A minibinder and its variants against a TnsA endonuclease domain protein

The starting design is a helical minibinder of 74 residues, with no reliably predicted way of sitting on its target, a TnsA endonuclease N-terminal domain-containing protein from Paenibacillus. All structures and binding effects described here are computed, and none is measured.

The target sequence is: MEWSEQVIDIREQFPLLPLDKTLYIAQKLDIKHPTDPKNKLPIIMTTDMLLTVKQEESIKFIAHSIKPSNKLTKRVVEKLQIEKEFFKDQKIEWALITERQINYNLVRNVEWLHNAKNNDKLSNHHINSLEDNLYCAIQQSEKPLAKVTREQDELFGLPSGYCMQIVKYLIANRYW

The starting binder is: SLARAIRRTLEPSAREFRRQFRRTGHVSWMALRRAYDRVAREHPEVADIEITWAVLLVRDEVQAREAARRRRLQ

The two are predicted to dock like this:
């Protein structure tokens, strides 16, 4: 928590572009790049949050990936290594956030999310940002939908049921 | 300025974003990737993160403009 730094923007599910760069990193690290199971083509990887921070007159970016510690399987760690290297090459700070660290970051994120909760409606920017993450999480898991969305609520420090509300909104409005 | 040049490069992408948003309510990852590739090709000196950020800003502007348009038509 930096008293001289102000978070002015948060992008959820920030796409790691160009795709060729994550493919190159995966090859260099001898890690299989994520693919669409339907057509076996590489998918665009995302980082969970990209923060834009203003320091006086300058802008910097900070990337956060959020995973529960009991879900850090070998495959998940492999994907996180691609992510880490992607931001390292661009000299952007990257951090893995687990539930052991979430209480600290949750205080900061709760203040930001609290402002969003004062609205009657879900944020369109949140819906668009979380949509692809929720899609990927649901697609990659064999777990029931309610469990996957609850895990996403916990990972992002959101109120219980927030991600399920987003899924219901997307389905009810025929976006899915 | 470089910022203006990038915005001009993204004009076709903005039209694509608007069409998708009107049809589906969102802009697809593939449309964002195409916009990225256009800027990267035309402005090879710009860092990857800055290109992506600019593409997302254009998407946000299109979505905000379309939301305002919808409110006026009520």
């Amino acid at each position: 928590m930096e008293w001289s730094e102000q978070v002015i923007d948060i992008r959820e599910q920030f796409p790691l572009l160009p795709l060729d760069k994550t493919l190159y990193i995966a090859q260099k690290l001898d890690i299989k790049h994520p693919t669409d199971p339907k057509n076996k083509l590489p998918i665009i990887m995302t980082t969970d949050m990209l923060l834009t921070v203003k320091q006086e007159e300058s802008i910097k970016f900070i990337a956060h990936s959020i995973k529960p510690s009991n879900k850090l399987t070998k495959r998940v760690v492999e994907k996180l290594q691609i992510e880490k290297e992607f931001f390292k090459d661009q000299k952007i700070e990257w951090a893995l956030i687990t539930e052991r660290q979430i209480n600290y970051n949750l205080v900061r994120n709760v203040e930001w999310l609290h402002n969003a909760k004062n609205n009657d409606k879900l944020s369109n920017h949140h819906i668009n940002s979380l949509e692809d993450n929720l899609y990927c999480a649901i697609q990659q898991s064999e777990k029931p939908l309610a469990k996957v969305t609850r895990e996403q609520d916990e990972l992002f420090g959101l109120p219980s049921g927030y991600c399920m509300q987003i899924v219901k909104y997307l389905i009810a409005n025929r976006y899915w | 300025s470089l910022a203006r040049a990038i915005r001009r490069t993204l004009e076709p992408s903005a039209r694509e974003f608007r069409r998708q948003f009107r049809r589906t309510g969102h802009v697809s990852w593939m449309a964002l990737r195409r916009a990225y590739d256009r800027v990267a090709r035309e402005h090879p000196e710009v860092a990857d993160i800055e290109i992506t950020w600019a593409v997302l800003l254009v998407r946000d502007e299109v979505q905000a403009r379309e939301a305002a348009r919808r409110r006026r038509l009520q």

Each mutant is made from the best design so far and compared with it. Mutations are always in the binder.

The first mutant, L to Q at position 57 in the third helix, shows essentially unchanged predicted binding. The glutamine only grazes target R11, apparently too lightly to matter, and the mutation is not kept.

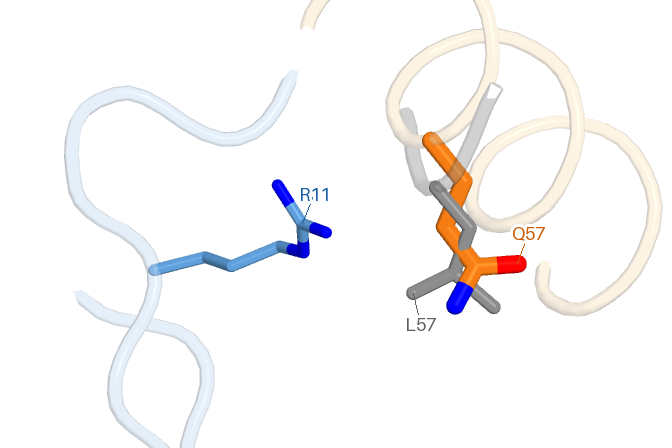
L to Q at position 57 with target R11, showing the old side chain in gray, the new one in orange and the target residue in blue. In every panel, a dashed line is a polar contact in that particular model; some don't hold up in repeat predictions, and the text doesn't count them.

With D to S at position 48 and I to Y at position 49, predicted affinity falls. The third helix loses a negative charge and gains an aromatic ring, but neither version docks reliably, so no contact explains the loss.

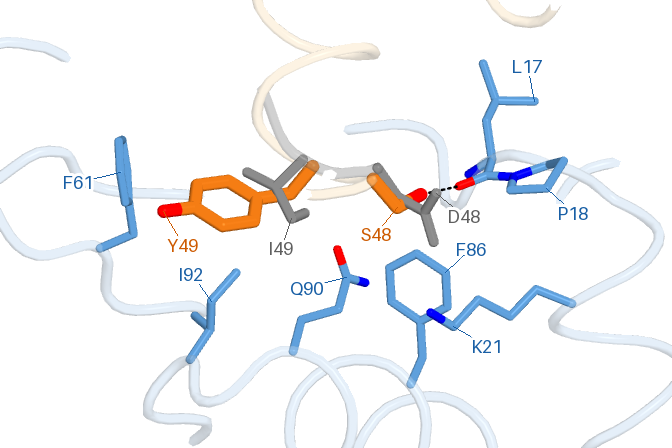
D to S at position 48 and I to Y at position 49, with target residues including K21, F61, Q90 and I92.

The mutant with D to G at position 60 is expected to bind worse. Glycine removes a carboxylate and may loosen the third helix, although the placement is too uncertain to confirm either as the cause.

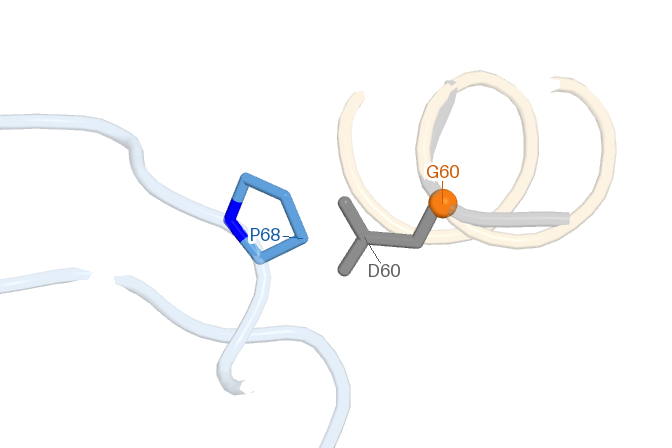
D to G at position 60 with target P68, the old binder overlaid on the new pose.

L to Y at position 32, in the second helix, hurts modelled binding. An aliphatic side chain becomes a larger ring with a hydroxyl, and the binder still finds no definite site.

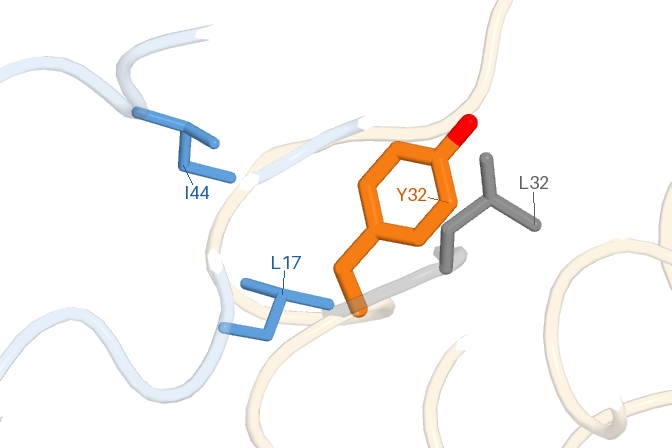
L to Y at position 32, with target L17 and I44.

Under R to G at position 59 and D to S at position 60, computed affinity goes down. Two charged residues of the third helix give way to small ones that support a helix poorly. Their effects cannot be separated, and there are no dependable contacts to compare.

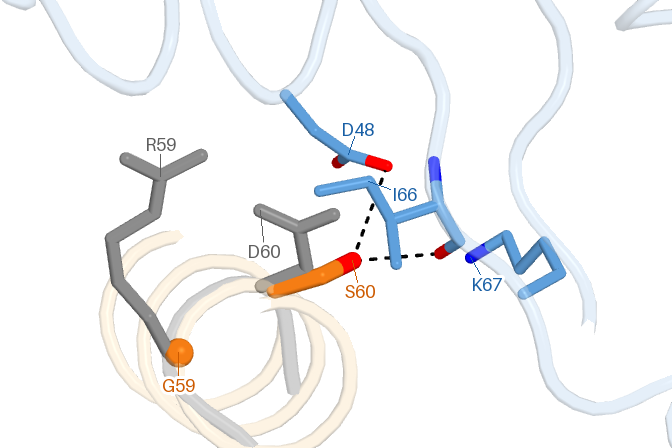
R to G at position 59 and D to S at position 60 with target D48, I66 and K67, the old binder overlaid on the new pose.

The mutant with D to Q at position 60 shows reduced predicted binding. Its docking is again unresolved. Glutamine suits a helix well, however, so the lost negative charge is a more plausible common thread at this position than helix disruption.

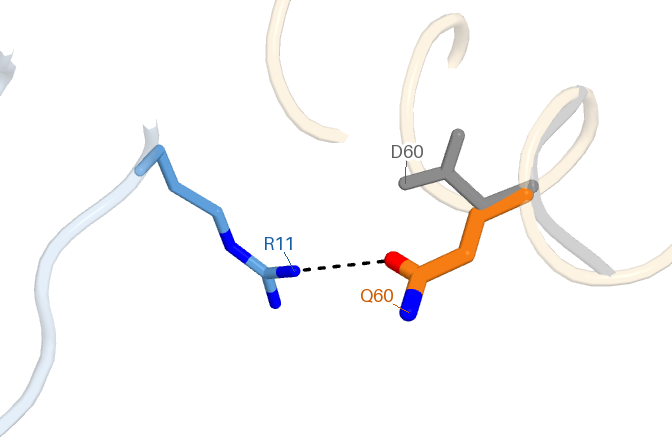
D to Q at position 60 with target R11, the old binder overlaid on the new pose.

With L to F at position 32 and Y to I at position 36, predicted affinity falls. The pair effectively moves an aromatic ring one turn along the second helix. No trustworthy interface emerges to show which mutation is responsible.

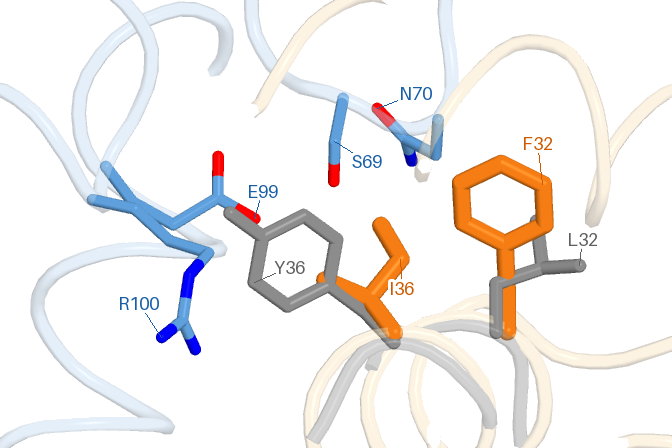
L to F at position 32 and Y to I at position 36 with target S69, N70, E99 and R100, the old binder overlaid on the new pose.

The mutant with G to V at position 25 and R to V at position 33 is expected to bind worse. One valine may strain a loop and the other removes a charge from the second helix, but the uncertain pose leaves the cause open. The starting design remains the best design so far.

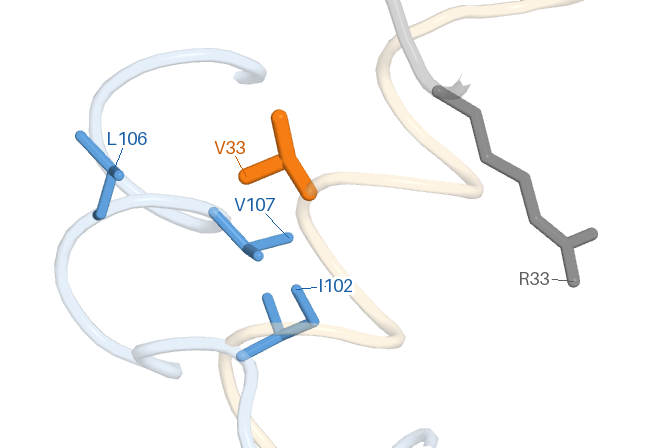
R to V at position 33 with target I102, L106 and V107, the old binder overlaid on the new pose.

R to D at position 33 greatly helps modelled binding. With arginine the binder has no settled position, whereas the aspartate rests against target L17 and I44 and hydrogen bonds to the backbone of target L19. A short carboxylate can accept a hydrogen bond from a backbone amide, which the arginine side chain cannot, and this probably anchors the second helix. The mutation is carried forward.

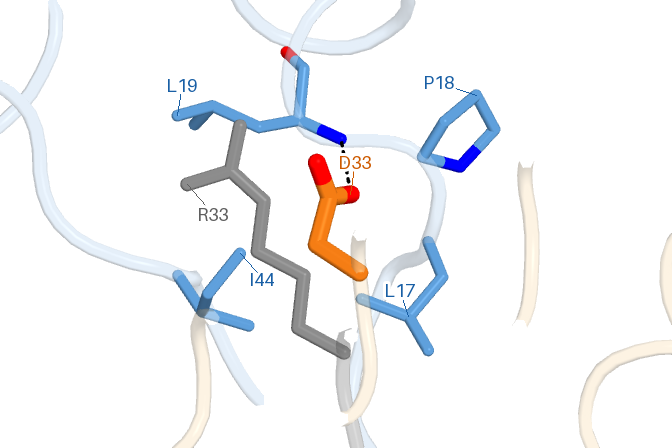
R to D at position 33, with target L17, P18, L19 and I44.

Under D to T at position 48, computed affinity goes up. The aspartate, in the third helix, forms a salt bridge with target K21, while threonine lies against target Q90 instead. An exposed salt bridge often yields little net benefit, and a neutral side chain with a methyl group may be easier to bury here. This mutation is also kept.

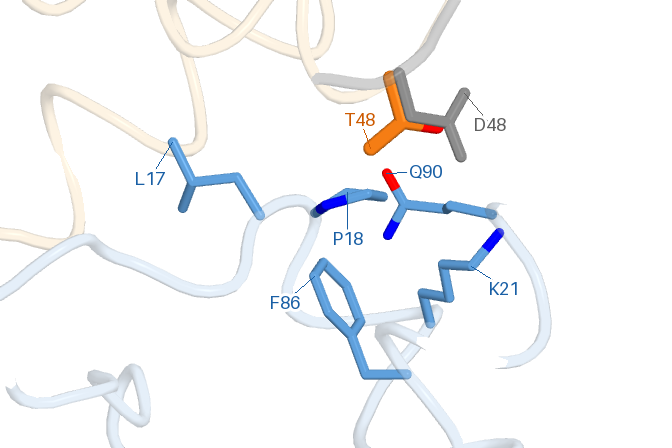
D to T at position 48, with target L17, P18, K21, F86 and Q90.

The mutant with D to I at position 33 shows sharply reduced predicted binding. Isoleucine still touches target I44 but loses L17 and L19, including the backbone hydrogen bond, and binder M30 parts from target L19 and I44. Binder T48 now meets target P18 and trades its packing on target Q90 for a hydrogen bond, while binder I49 reaches target F86. These gains do not appear to replace the lost anchor.

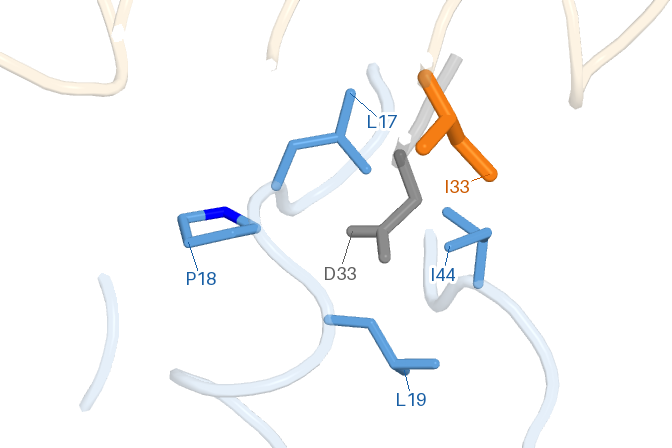
D to I at position 33, with target L17, P18, L19 and I44.

With D to L at position 33, predicted affinity falls steeply. The aspartate's hold on target L17, L19 and I44 gives way to an undefined placement. Leucine resembles aspartate in shape but its side chain cannot hydrogen bond, suggesting that the polar contact is what counts despite the hydrophobic neighbours. Binder D33 stays.

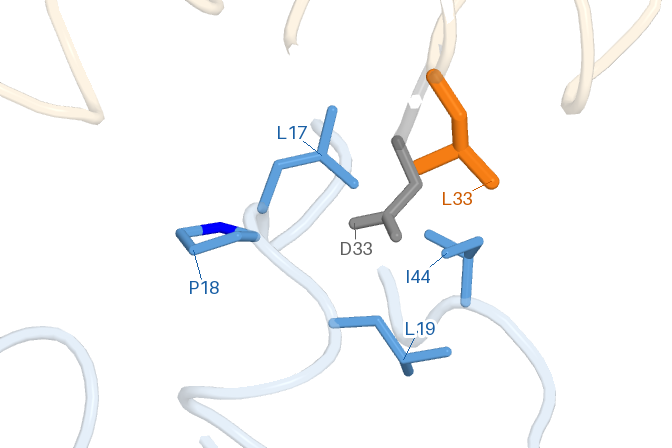
D to L at position 33, with target L17, P18, L19 and I44.

The mutant with D to H at position 37 is expected to bind better. One turn beyond binder D33, the aspartate only brushes target P18, whereas the histidine ring settles against it. Elsewhere, binder W53 gains target F61 and binder I49 loses target L50. Fuller packing on the proline, and perhaps less negative charge near target D20, may explain the gain. The histidine is retained.

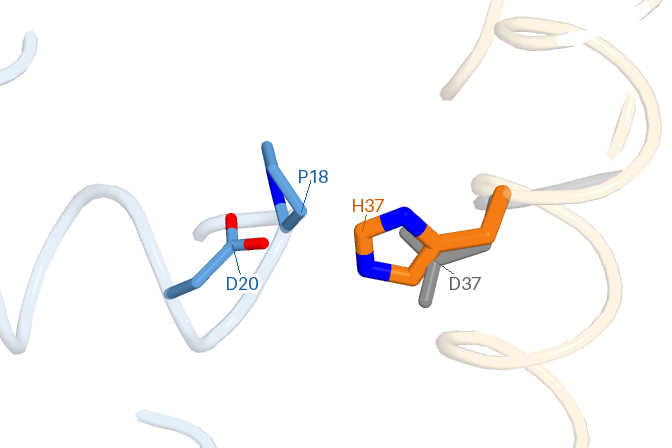
D to H at position 37, with target P18 and D20.

W to K at position 53, in the third helix, neither helps nor hurts modelled binding. Tryptophan spans target R11, F14, L50 and F61. Lysine keeps the two phenylalanines, presumably through its hydrocarbon stem, and binder I49 regains target L50. The large ring thus seems dispensable, though the lysine is not adopted.

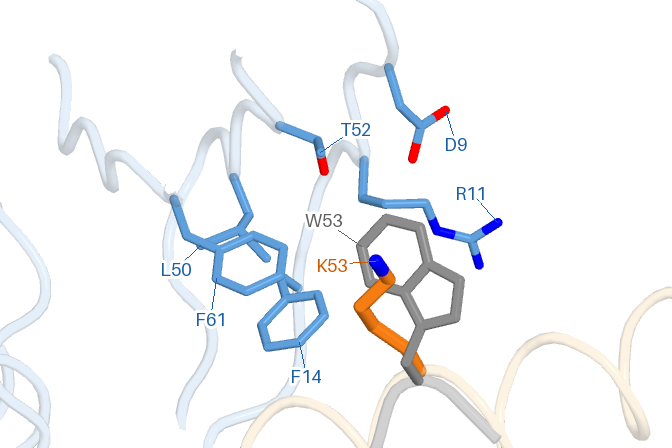
W to K at position 53, with target residues including R11, F14, L50 and F61.

Under W to L at position 29 and W to L at position 53, computed affinity goes up. In the second helix, binder L29 keeps target I44 but gives up P15 and T46. Binder L53 retains only target F61, while binder H37 gains a hydrogen bond to target D20. Smaller side chains may let the helices seat more comfortably, but neither mutation can be credited alone. Both are carried forward.

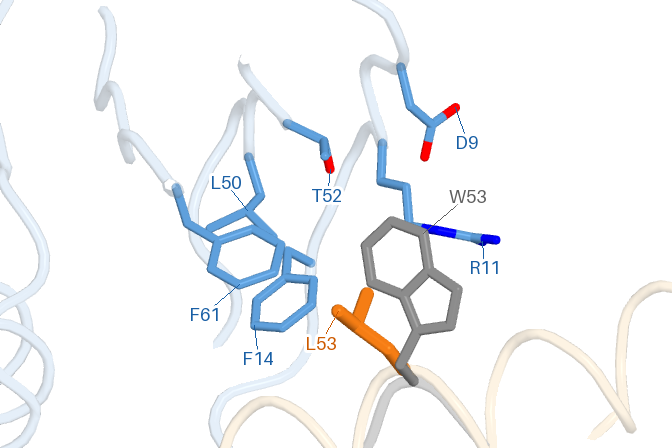
W to L at position 53, with target residues including R11, F14, L50 and F61.

The mutant with I to V at position 49 shows about the same predicted binding. Isoleucine sits among target F14, L50, F61 and I92, and the shorter valine reaches only the last two. Binder E50 picks up target F61 and binder L53 picks up target F14, which may compensate. Isoleucine stays.

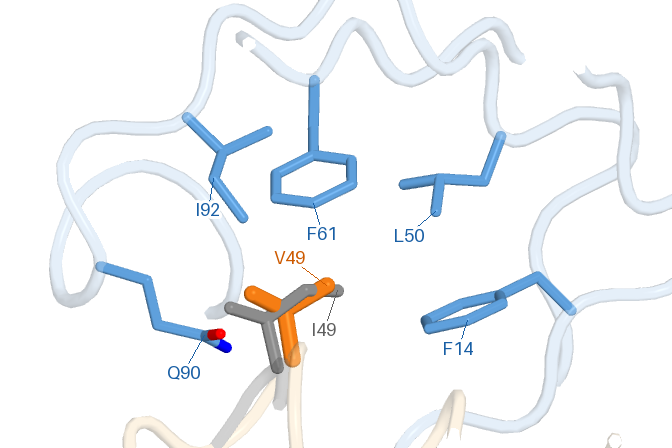
I to V at position 49, with target F14, L50, F61, Q90 and I92.

With L to Y at position 29, predicted affinity holds steady. Leucine touches only target I44, and tyrosine adds P15 and T46, as tryptophan does. Covering these loop residues seems to bring no net benefit, and leucine is kept.

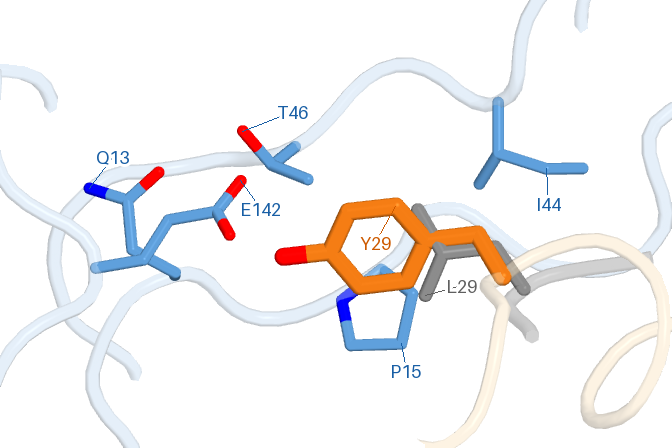
L to Y at position 29, with target residues including P15, I44 and T46.

The best design overall combines W to L at positions 29 and 53, R to D at position 33, D to H at position 37 and D to T at position 48. It has a confidently modelled interface and is predicted to bind far better than the start.

Its sequence is: SLARAIRRTLEPSAREFRRQFRRTGHVSLMALDRAYHRVAREHPEVATIEITLAVLLVRDEVQAREAARRRRLQ

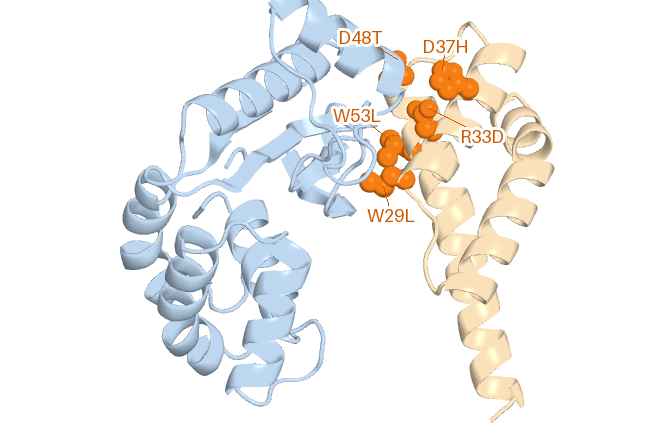
The final complex, with the target in pale blue, the binder in pale orange and the side chains that differ from the start as orange spheres.

The predictions favor a binder that lays two helices against this target. On the second helix, the clearest preference is aspartate at position 33, bonded to the backbone of target L19. Arginine, isoleucine and leucine all fare far worse there. Histidine is preferred to aspartate at position 37, where it can hydrogen bond to target D20. Around these polar contacts, binder Y36 covers target L17 and P18, and binder L29 and M30 rest on target I44.

On the third helix, the predictions favor threonine over aspartate at position 48, beside target Q90, and a branched hydrophobic residue, isoleucine or valine, at position 49, against target F61 and I92. Binder T52, L53 and L56 extend the packing across target F14 and F61. Binder D60 forms a salt bridge with target R11, close to the like charge of binder R59. That acid seems worth preserving, although its replacements are tested only in the poorly placed starting design. Large rings at positions 29 and 53 add contacts without a predicted advantage, and leucine at both is favored over tryptophan at both.